The binding site on pyridoxine/pyridoxamine 5'-phosphate oxidase poses a problem of mixed chemistry. Aromatic and aliphatic side chains lie beside the polar backbone of a strand, with acidic and basic groups scattered around them. A partner has to cover nonpolar surface while compensating any polar group that it takes away from water.

Target sequence: MTQTLADMRRDYTRDGLTEAQSPQEPFALFHTWFEEAVKTEQPPVEANAMTLATVDEEGRPHCRVLLLKGLDAQGFTFFTNYESAKGRQLAAHPFAAMTFFWPALERQVRIEGRVEKVSAQESDAYYQVRPLGSRLGAWASPQSRVIADRDELEGLIRQTEQRFADTQPHCPEHWGGYRLLPERIEFWQGRSSRLHDRLNYRLINAKWARERLAP

Starting sequence of the 91-residue minibinder: SRLINKIKSFFEKKEKFGMLILYLGNGYIMVVNLFERDGELIYKVLFAKNEDRPNPKTYEAKTLDEILKIAEKLLKESGYDEEKDEVLDEL

Predicted structure:
């Protein structure tokens, strides 16, 4: 029997995750895995797409897919409408989880931590590089609010276009960024014919402790 | 340019690690990274068309100014037009 290209790629992507290949801090490993995901994952799968989990005031979980926009030593940054359902949930319970799934690599990254707003200056800086339609949409759409029909939305869009007909839109106060400050990051690697690897990083006294979890 | 200023602003005070992910309106992706290797800070740019990401152009530099010049050159070579091609925040 002839091995397919898919079988060959699967074998290469499942070589495992070892402690020798794992840096002391998780961000270097995330950088390596992210770059491989950009190179390997194909549309409609995007490397920076992640599921964000939030909790409402009644303790019930909510999820949606968002796009990661930036990462630094302080955490993982994404942007949204602060008055949306997710924005209200984060205001009430400033804790979230993120999951990245890279199926071609058979990898997951799970991140948990506290969430805070980024500065207004940082929010505006990102807002200004967005497409014009998206910048106007941030003003026009009352995200997550019930509207009567599409005609109401079209009316809001026209009002917004008229409002900014002679000026560039500025960042609305209800639109901006959040940063998830990670307390735990787990790297998960699938393995052919073997138990998968789970390498967990926990932030303890401002330092990362690295540990292996059972599959 | 607004995009080069955004990259500069994002990285100018980073000490160890940073990653900025840019989907461009001309069909390219640019990922700009700061990381430490062998005790040195390295800036890296990965640049490719979305449909051809397995073969990205990659460049490294030791300073922010150098990587900004490389990013600007890559944007020009790609035909990125700041007045027409905006950074996408959705797919």

All structures and outcomes described here came from computational prediction, not from measurement. Each trial mutated the binder and was compared with the best design so far.

## Trial 1: Leu46→Ala

Leu46, in the binder's third strand, lay against Glu35, Val38 and Lys39 of a target helix. Shortening it to alanine brought a predicted loss, and leucine stayed. Ala46 made no consistent target contact, probably because a methyl group could not reach the helix.

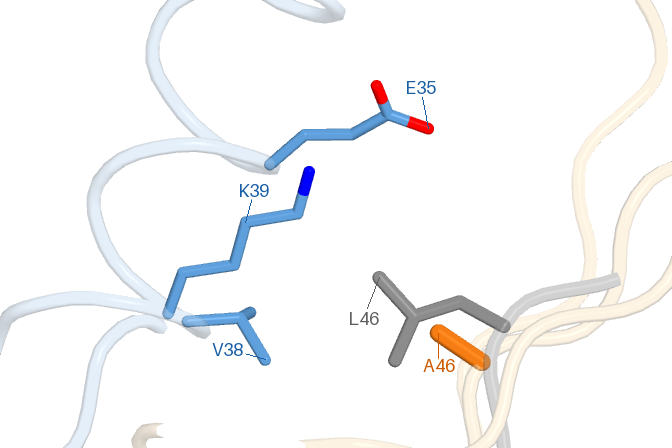
Leu46→Ala, with the old side chain in gray, the new one in orange, and target Glu35, Val38 and Lys39 in blue. These views use one predicted model apiece and draw its polar contacts as dashes; the text follows the consensus of the predictions, so the two can differ.

## Trial 2: Met19→Arg and Arg53→Tyr

Met19, in the first strand, nestled against target Phe30, His31 and Phe34 and shared a backbone hydrogen bond with target Leu71. Loop residue Arg53 formed a salt bridge with target Glu46 and hydrogen bonds to the target backbone at Val38 and Glu41. The pair was predicted to destabilize the complex greatly and was dropped. The binder could not be placed reliably, leaving its new contacts unknown. Forcing a charge into an aromatic patch was a plausible cause, although losing Arg53 may also have mattered.

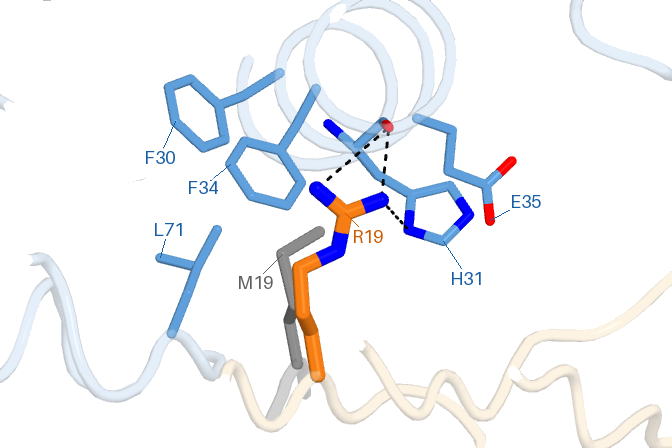
Met19→Arg, with target Phe30, His31, Phe34, Glu35 and Leu71.

## Trial 3: Leu20→Gln

Leu20, in the first strand, only grazed target Lys69. Glutamine was computed to be neutral and was not kept. It remained marginal, near target Lys69 and Gly70. Side chains alternate along a strand, so this one probably faced away from the patch its neighbors covered.

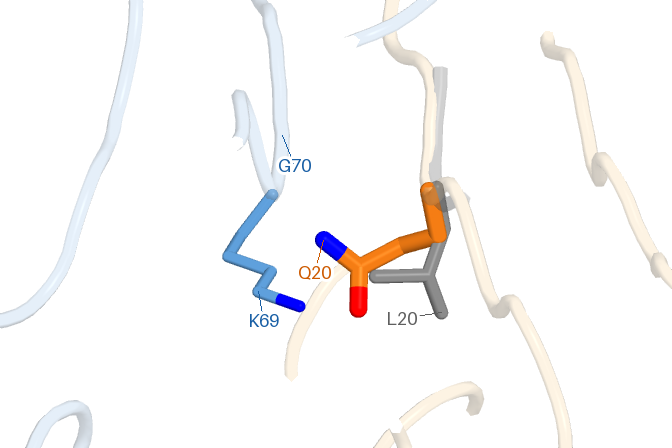
Leu20→Gln, with target Lys69 and Gly70.

## Trial 4: Leu20→Gly and Leu46→Ile

Leu20 skirted target Lys69, while Leu46 spanned target Glu35, Val38 and Lys39. Replacing both was computed to be unfavorable, so the leucines remained. Ile46 touched only target Glu35. As with alanine, poorer coverage of the helix was a possible cause, but glycine could also have loosened the first strand.

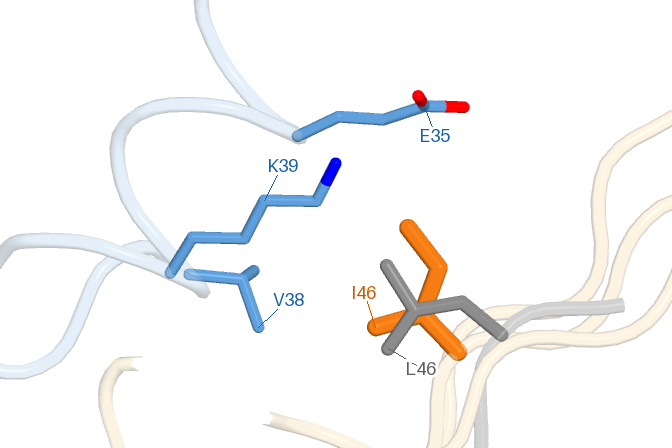
Leu46→Ile, with target Glu35, Val38 and Lys39.

## Trial 5: Val87→Gly and Asp89→Ile

In the binder's C-terminal tail, Val87 touched target Val129. Asp89 formed a salt bridge with target Arg130 and also met target Tyr126 and Lys69. The mutations left predicted stability about the same and were set aside. Gly87 brushed target Pro131, and Ile89 settled against target Leu67, a nonpolar contact that may have offset the lost ion pair.

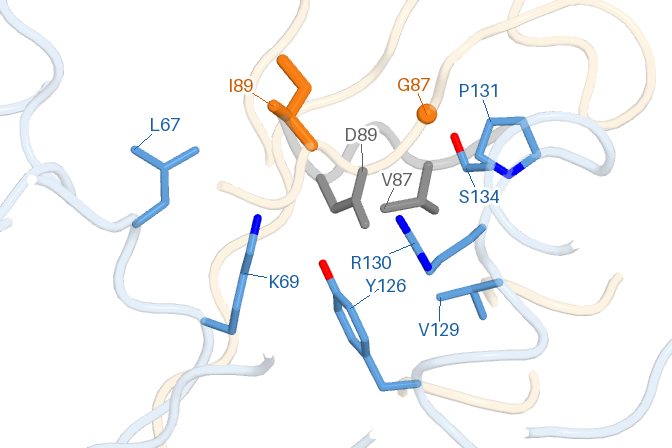
Asp89→Ile and Val87→Gly, with target residues including Leu67, Val129 and Arg130.

## Trial 6: Met19→Gly and Glu86→Tyr

Met19 covered the target's aromatic patch, and tail residue Glu86 rested on target Pro131 and Leu132. A large predicted loss ruled out this pair. Gly19 kept the backbone bond to target Leu71 but left the rings uncovered, while Tyr86 reached target Arg130, Pro131 and Arg135. Both trials that removed Met19 fared very poorly, which implicated its side chain, although neither isolated it.

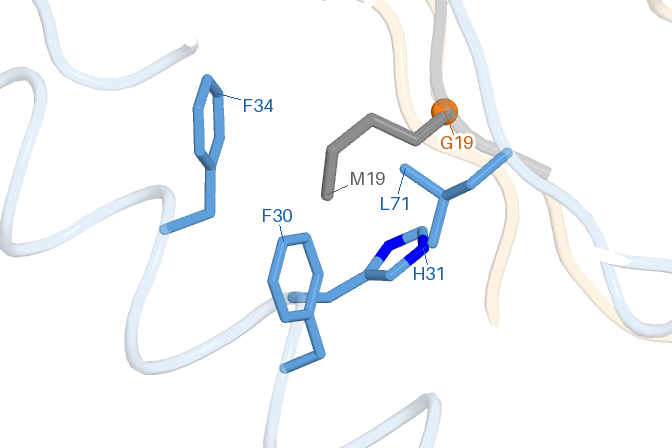
Met19→Gly, with target Phe30, His31, Phe34 and Leu71.

## Trial 7: Gly18→Phe

Gly18, in the first strand, made only glancing contact with target Leu71 and Asp72. Phenylalanine was predicted to destabilize the complex and was rejected. Its ring lay against target Asp72, while binder Lys14 lost its close fit to that residue. The bulky nonpolar group may have crowded a carboxylate better served by lysine.

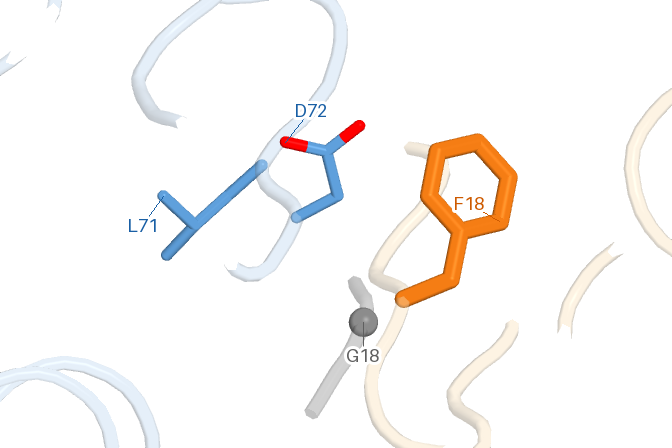
Gly18→Phe, with target Leu71 and Asp72.

## Trial 8: Asn33→Ser

Asn33, in the second strand, touched and hydrogen-bonded to target His31. Serine produced a large predicted gain and was carried forward. Ser33 made the same interactions, so the contacts did not explain the difference. Perhaps a compact hydroxyl met the histidine with less strain than an amide.

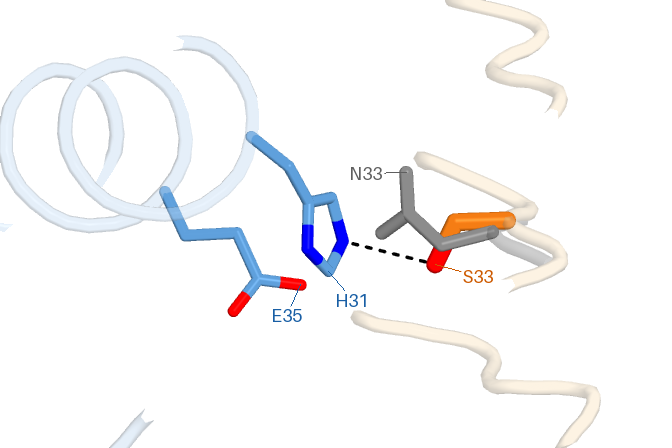
Asn33→Ser, with target His31 and Glu35.

## Trial 9: Glu90→Asp

Tail residue Glu90 sat at the fringe of the interface, near target Leu67 and Gln143. The prediction scarcely moved, and glutamate stayed. Asp90 just reached target Leu67 and Phe79, suggesting that the length of this peripheral acid mattered little.

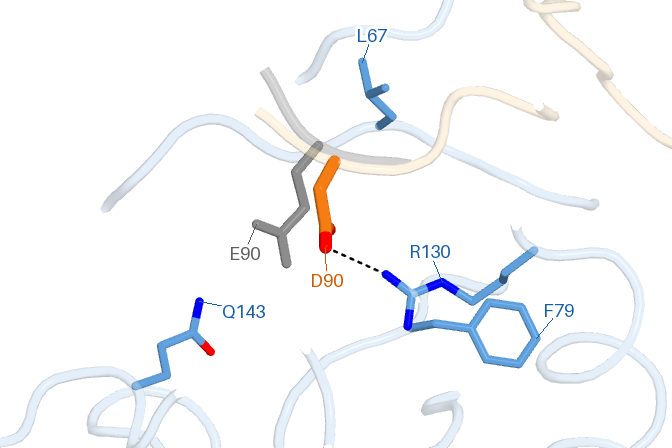
Glu90→Asp, with target Leu67, Phe79, Arg130 and Gln143.

## Trial 10: Asp85→Arg

Asp85, also in the tail, lightly brushed target Pro131. Reversing its charge gave neither a predicted gain nor a loss, and the mutation was left out. Arg85 leaned on that proline and hydrogen-bonded to the backbone of target Val129. Other contacts came and went, so the tail may simply have exchanged comparable arrangements.

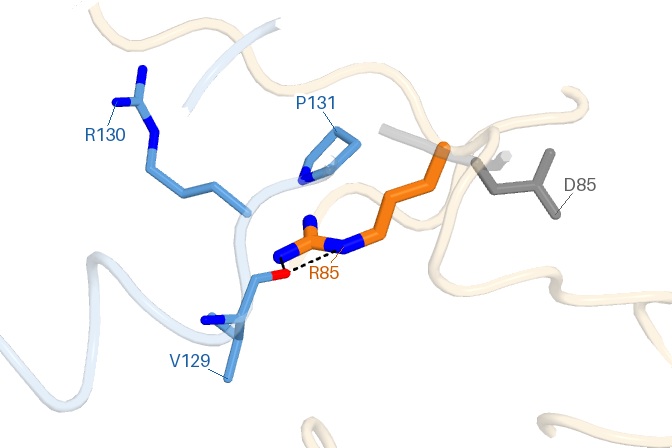
Asp85→Arg, with target Val129, Arg130 and Pro131.

## Trial 11: Phe17→Tyr

Phe17, in the loop before the first strand, sat among target Phe27, His31, Leu71 and Asp72. Adding a hydroxyl was computed to be unfavorable, and tyrosine was not adopted. Tyr17 hydrogen-bonded to target Glu25 but kept only Phe27 of its former partners. The longer, rigid side chain probably could not occupy the same niche.

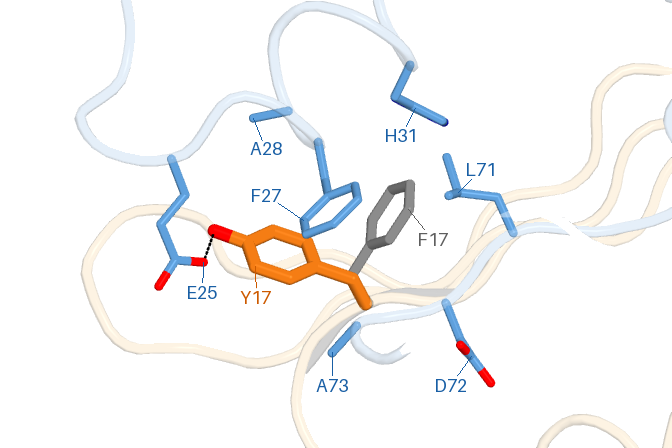
Phe17→Tyr, with target residues including Glu25, Phe27, His31 and Leu71.

## Trial 12: Lys6→Tyr and Tyr23→Asn

Lys6, in the first helix, lay along target Ala125, Tyr126 and Val129. Tyr23, in the first strand, touched target Glu46 and Asn48 and hydrogen-bonded to that glutamate and the backbone of target Ala47. Together the mutations were predicted to stabilize the complex, and both were kept. Tyr6 retained the lysine's partners, while Asn23 hydrogen-bonded to target Glu46 and Asn48. A ring may have suited the largely nonpolar patch and a small amide the polar one, but their contributions were not separated.

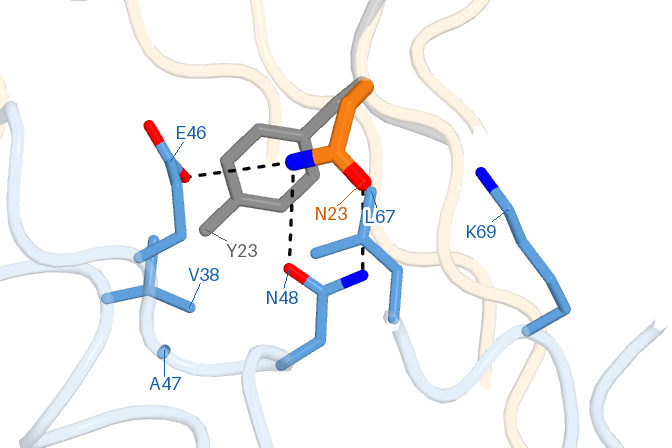
Tyr23→Asn, with target residues including Glu46, Ala47 and Asn48.

## Trial 13: Lys14→Gln

Loop residue Lys14 formed a salt bridge with target Asp72. Glutamine made no appreciable computed difference and was not retained. It still touched the aspartate without pairing charges, which suggested that the bridge added little, as is common where water competes.

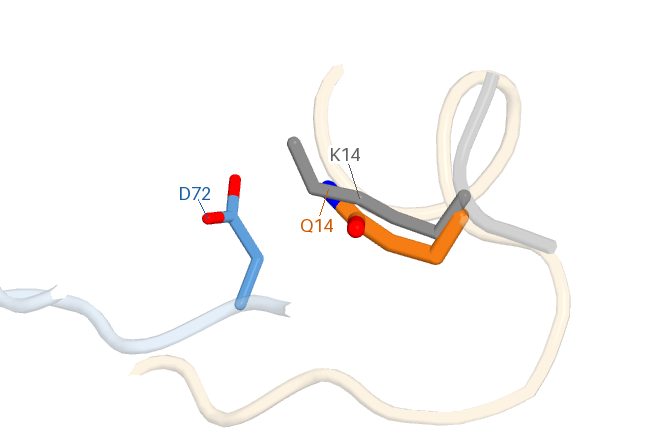
Lys14→Gln, with target Asp72.

## Trial 14: Phe35→Asn and Leu88→Trp

Phe35, in the second strand, rested against target His31, and tail residue Leu88 made a backbone hydrogen bond to target Lys69. The pair was predicted to be neutral and went no further. Asn35 hydrogen-bonded to the histidine, while Trp88 spread over target Glu46, Ala49, Val65 and Leu67. Either both effects were small or they cancelled.

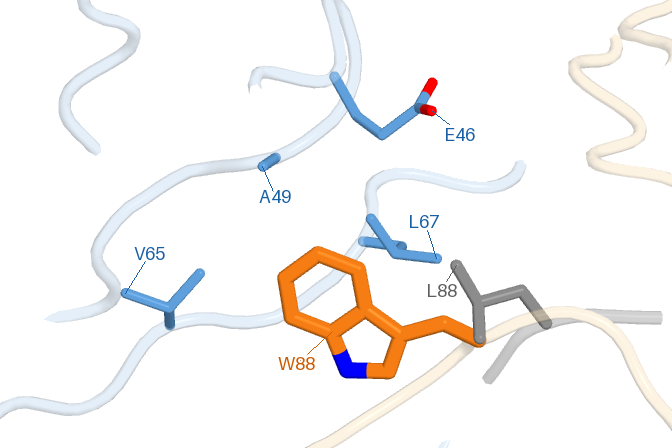
Leu88→Trp, with target Glu46, Ala49, Val65 and Leu67.

## Trial 15: Tyr6→Phe and Asn23→Tyr

Tyr6 covered target Ala125, Tyr126 and Val129, and Asn23 bonded to target Glu46 and Asn48. The result was a predicted loss, leaving the best design so far unchanged. Phe6 kept the same partners, and Tyr23 resumed its earlier contacts. This was consistent with a preference for asparagine at binder position 23, though the hydroxyl of Tyr6 might also have counted.

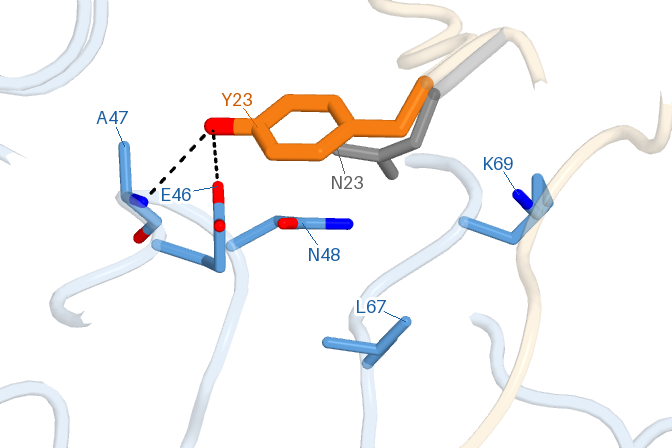
Asn23→Tyr, with target Glu46, Ala47, Asn48, Leu67 and Lys69.

## Trial 16: Phe17→Glu and Glu86→Gly

Phe17 contacted target Phe27, His31, Leu71 and Asp72, while Glu86 touched target Pro131. The combination was computed to be favorable and was adopted. Glu17 lay against target Phe27 and Ala73, close to the like charge of target Glu25, which hardly explained a gain. Gly86 made little contact, but neighboring Val87 acquired a backbone hydrogen bond with target Val129. Glycine's flexibility may have let the tail settle, although neither mutation was tested alone.

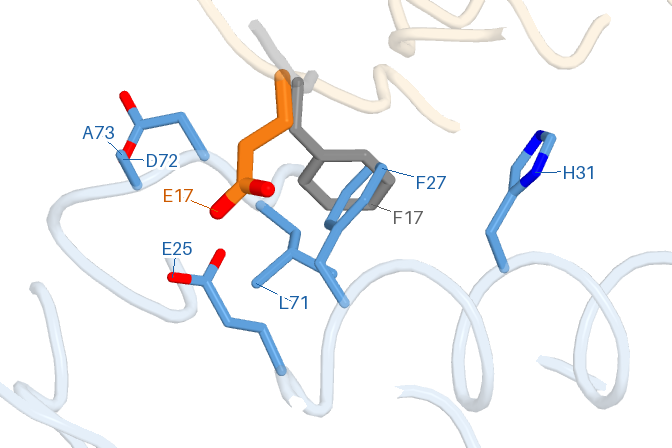
Phe17→Glu, with target residues including Glu25, Phe27 and Ala73.

## What the predictions favored

The best design overall carried Lys6→Tyr, Phe17→Glu, Tyr23→Asn, Asn33→Ser and Glu86→Gly, and showed a large predicted gain over the start.

Final sequence: SRLINYIKSFFEKKEKEGMLILNLGNGYIMVVSLFERDGELIYKVLFAKNEDRPNPKTYEAKTLDEILKIAEKLLKESGYDEEKDGVLDEL

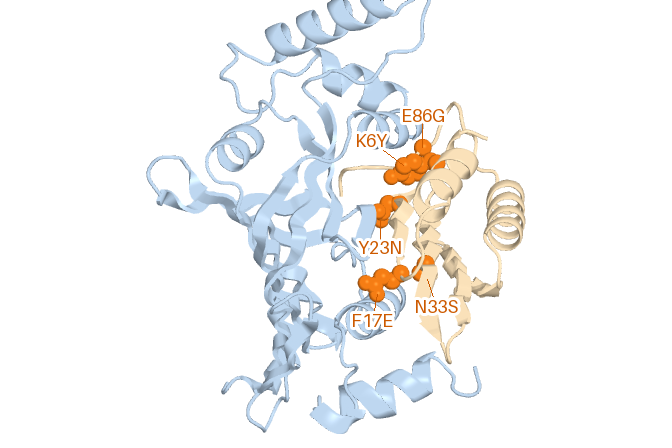
The whole final complex, with the target in pale blue, the binder in pale orange, and side chains that differ from the start as orange spheres.

The predictions favored a binder strand that paired with the target backbone at Lys69 and Leu71 and laid nonpolar side chains over the patch around target Phe34. Binder Met19 appeared central, joined by Ile21 and Val31, which were never varied. The clearest single preference was for a small hydrogen-bonding serine at binder position 33, facing target His31. Leucine was preferred at binder position 46, against the same helix. Tyr6 with Asn23, and Glu17 with Gly86, were favored as pairs.

The predictions disfavored alanine at binder position 46, phenylalanine at 18, tyrosine at 17, and both variants lacking Met19. Several tail mutations and the removal of peripheral salt bridges made little computed difference, so extra contacts alone were a poor guide to a better design.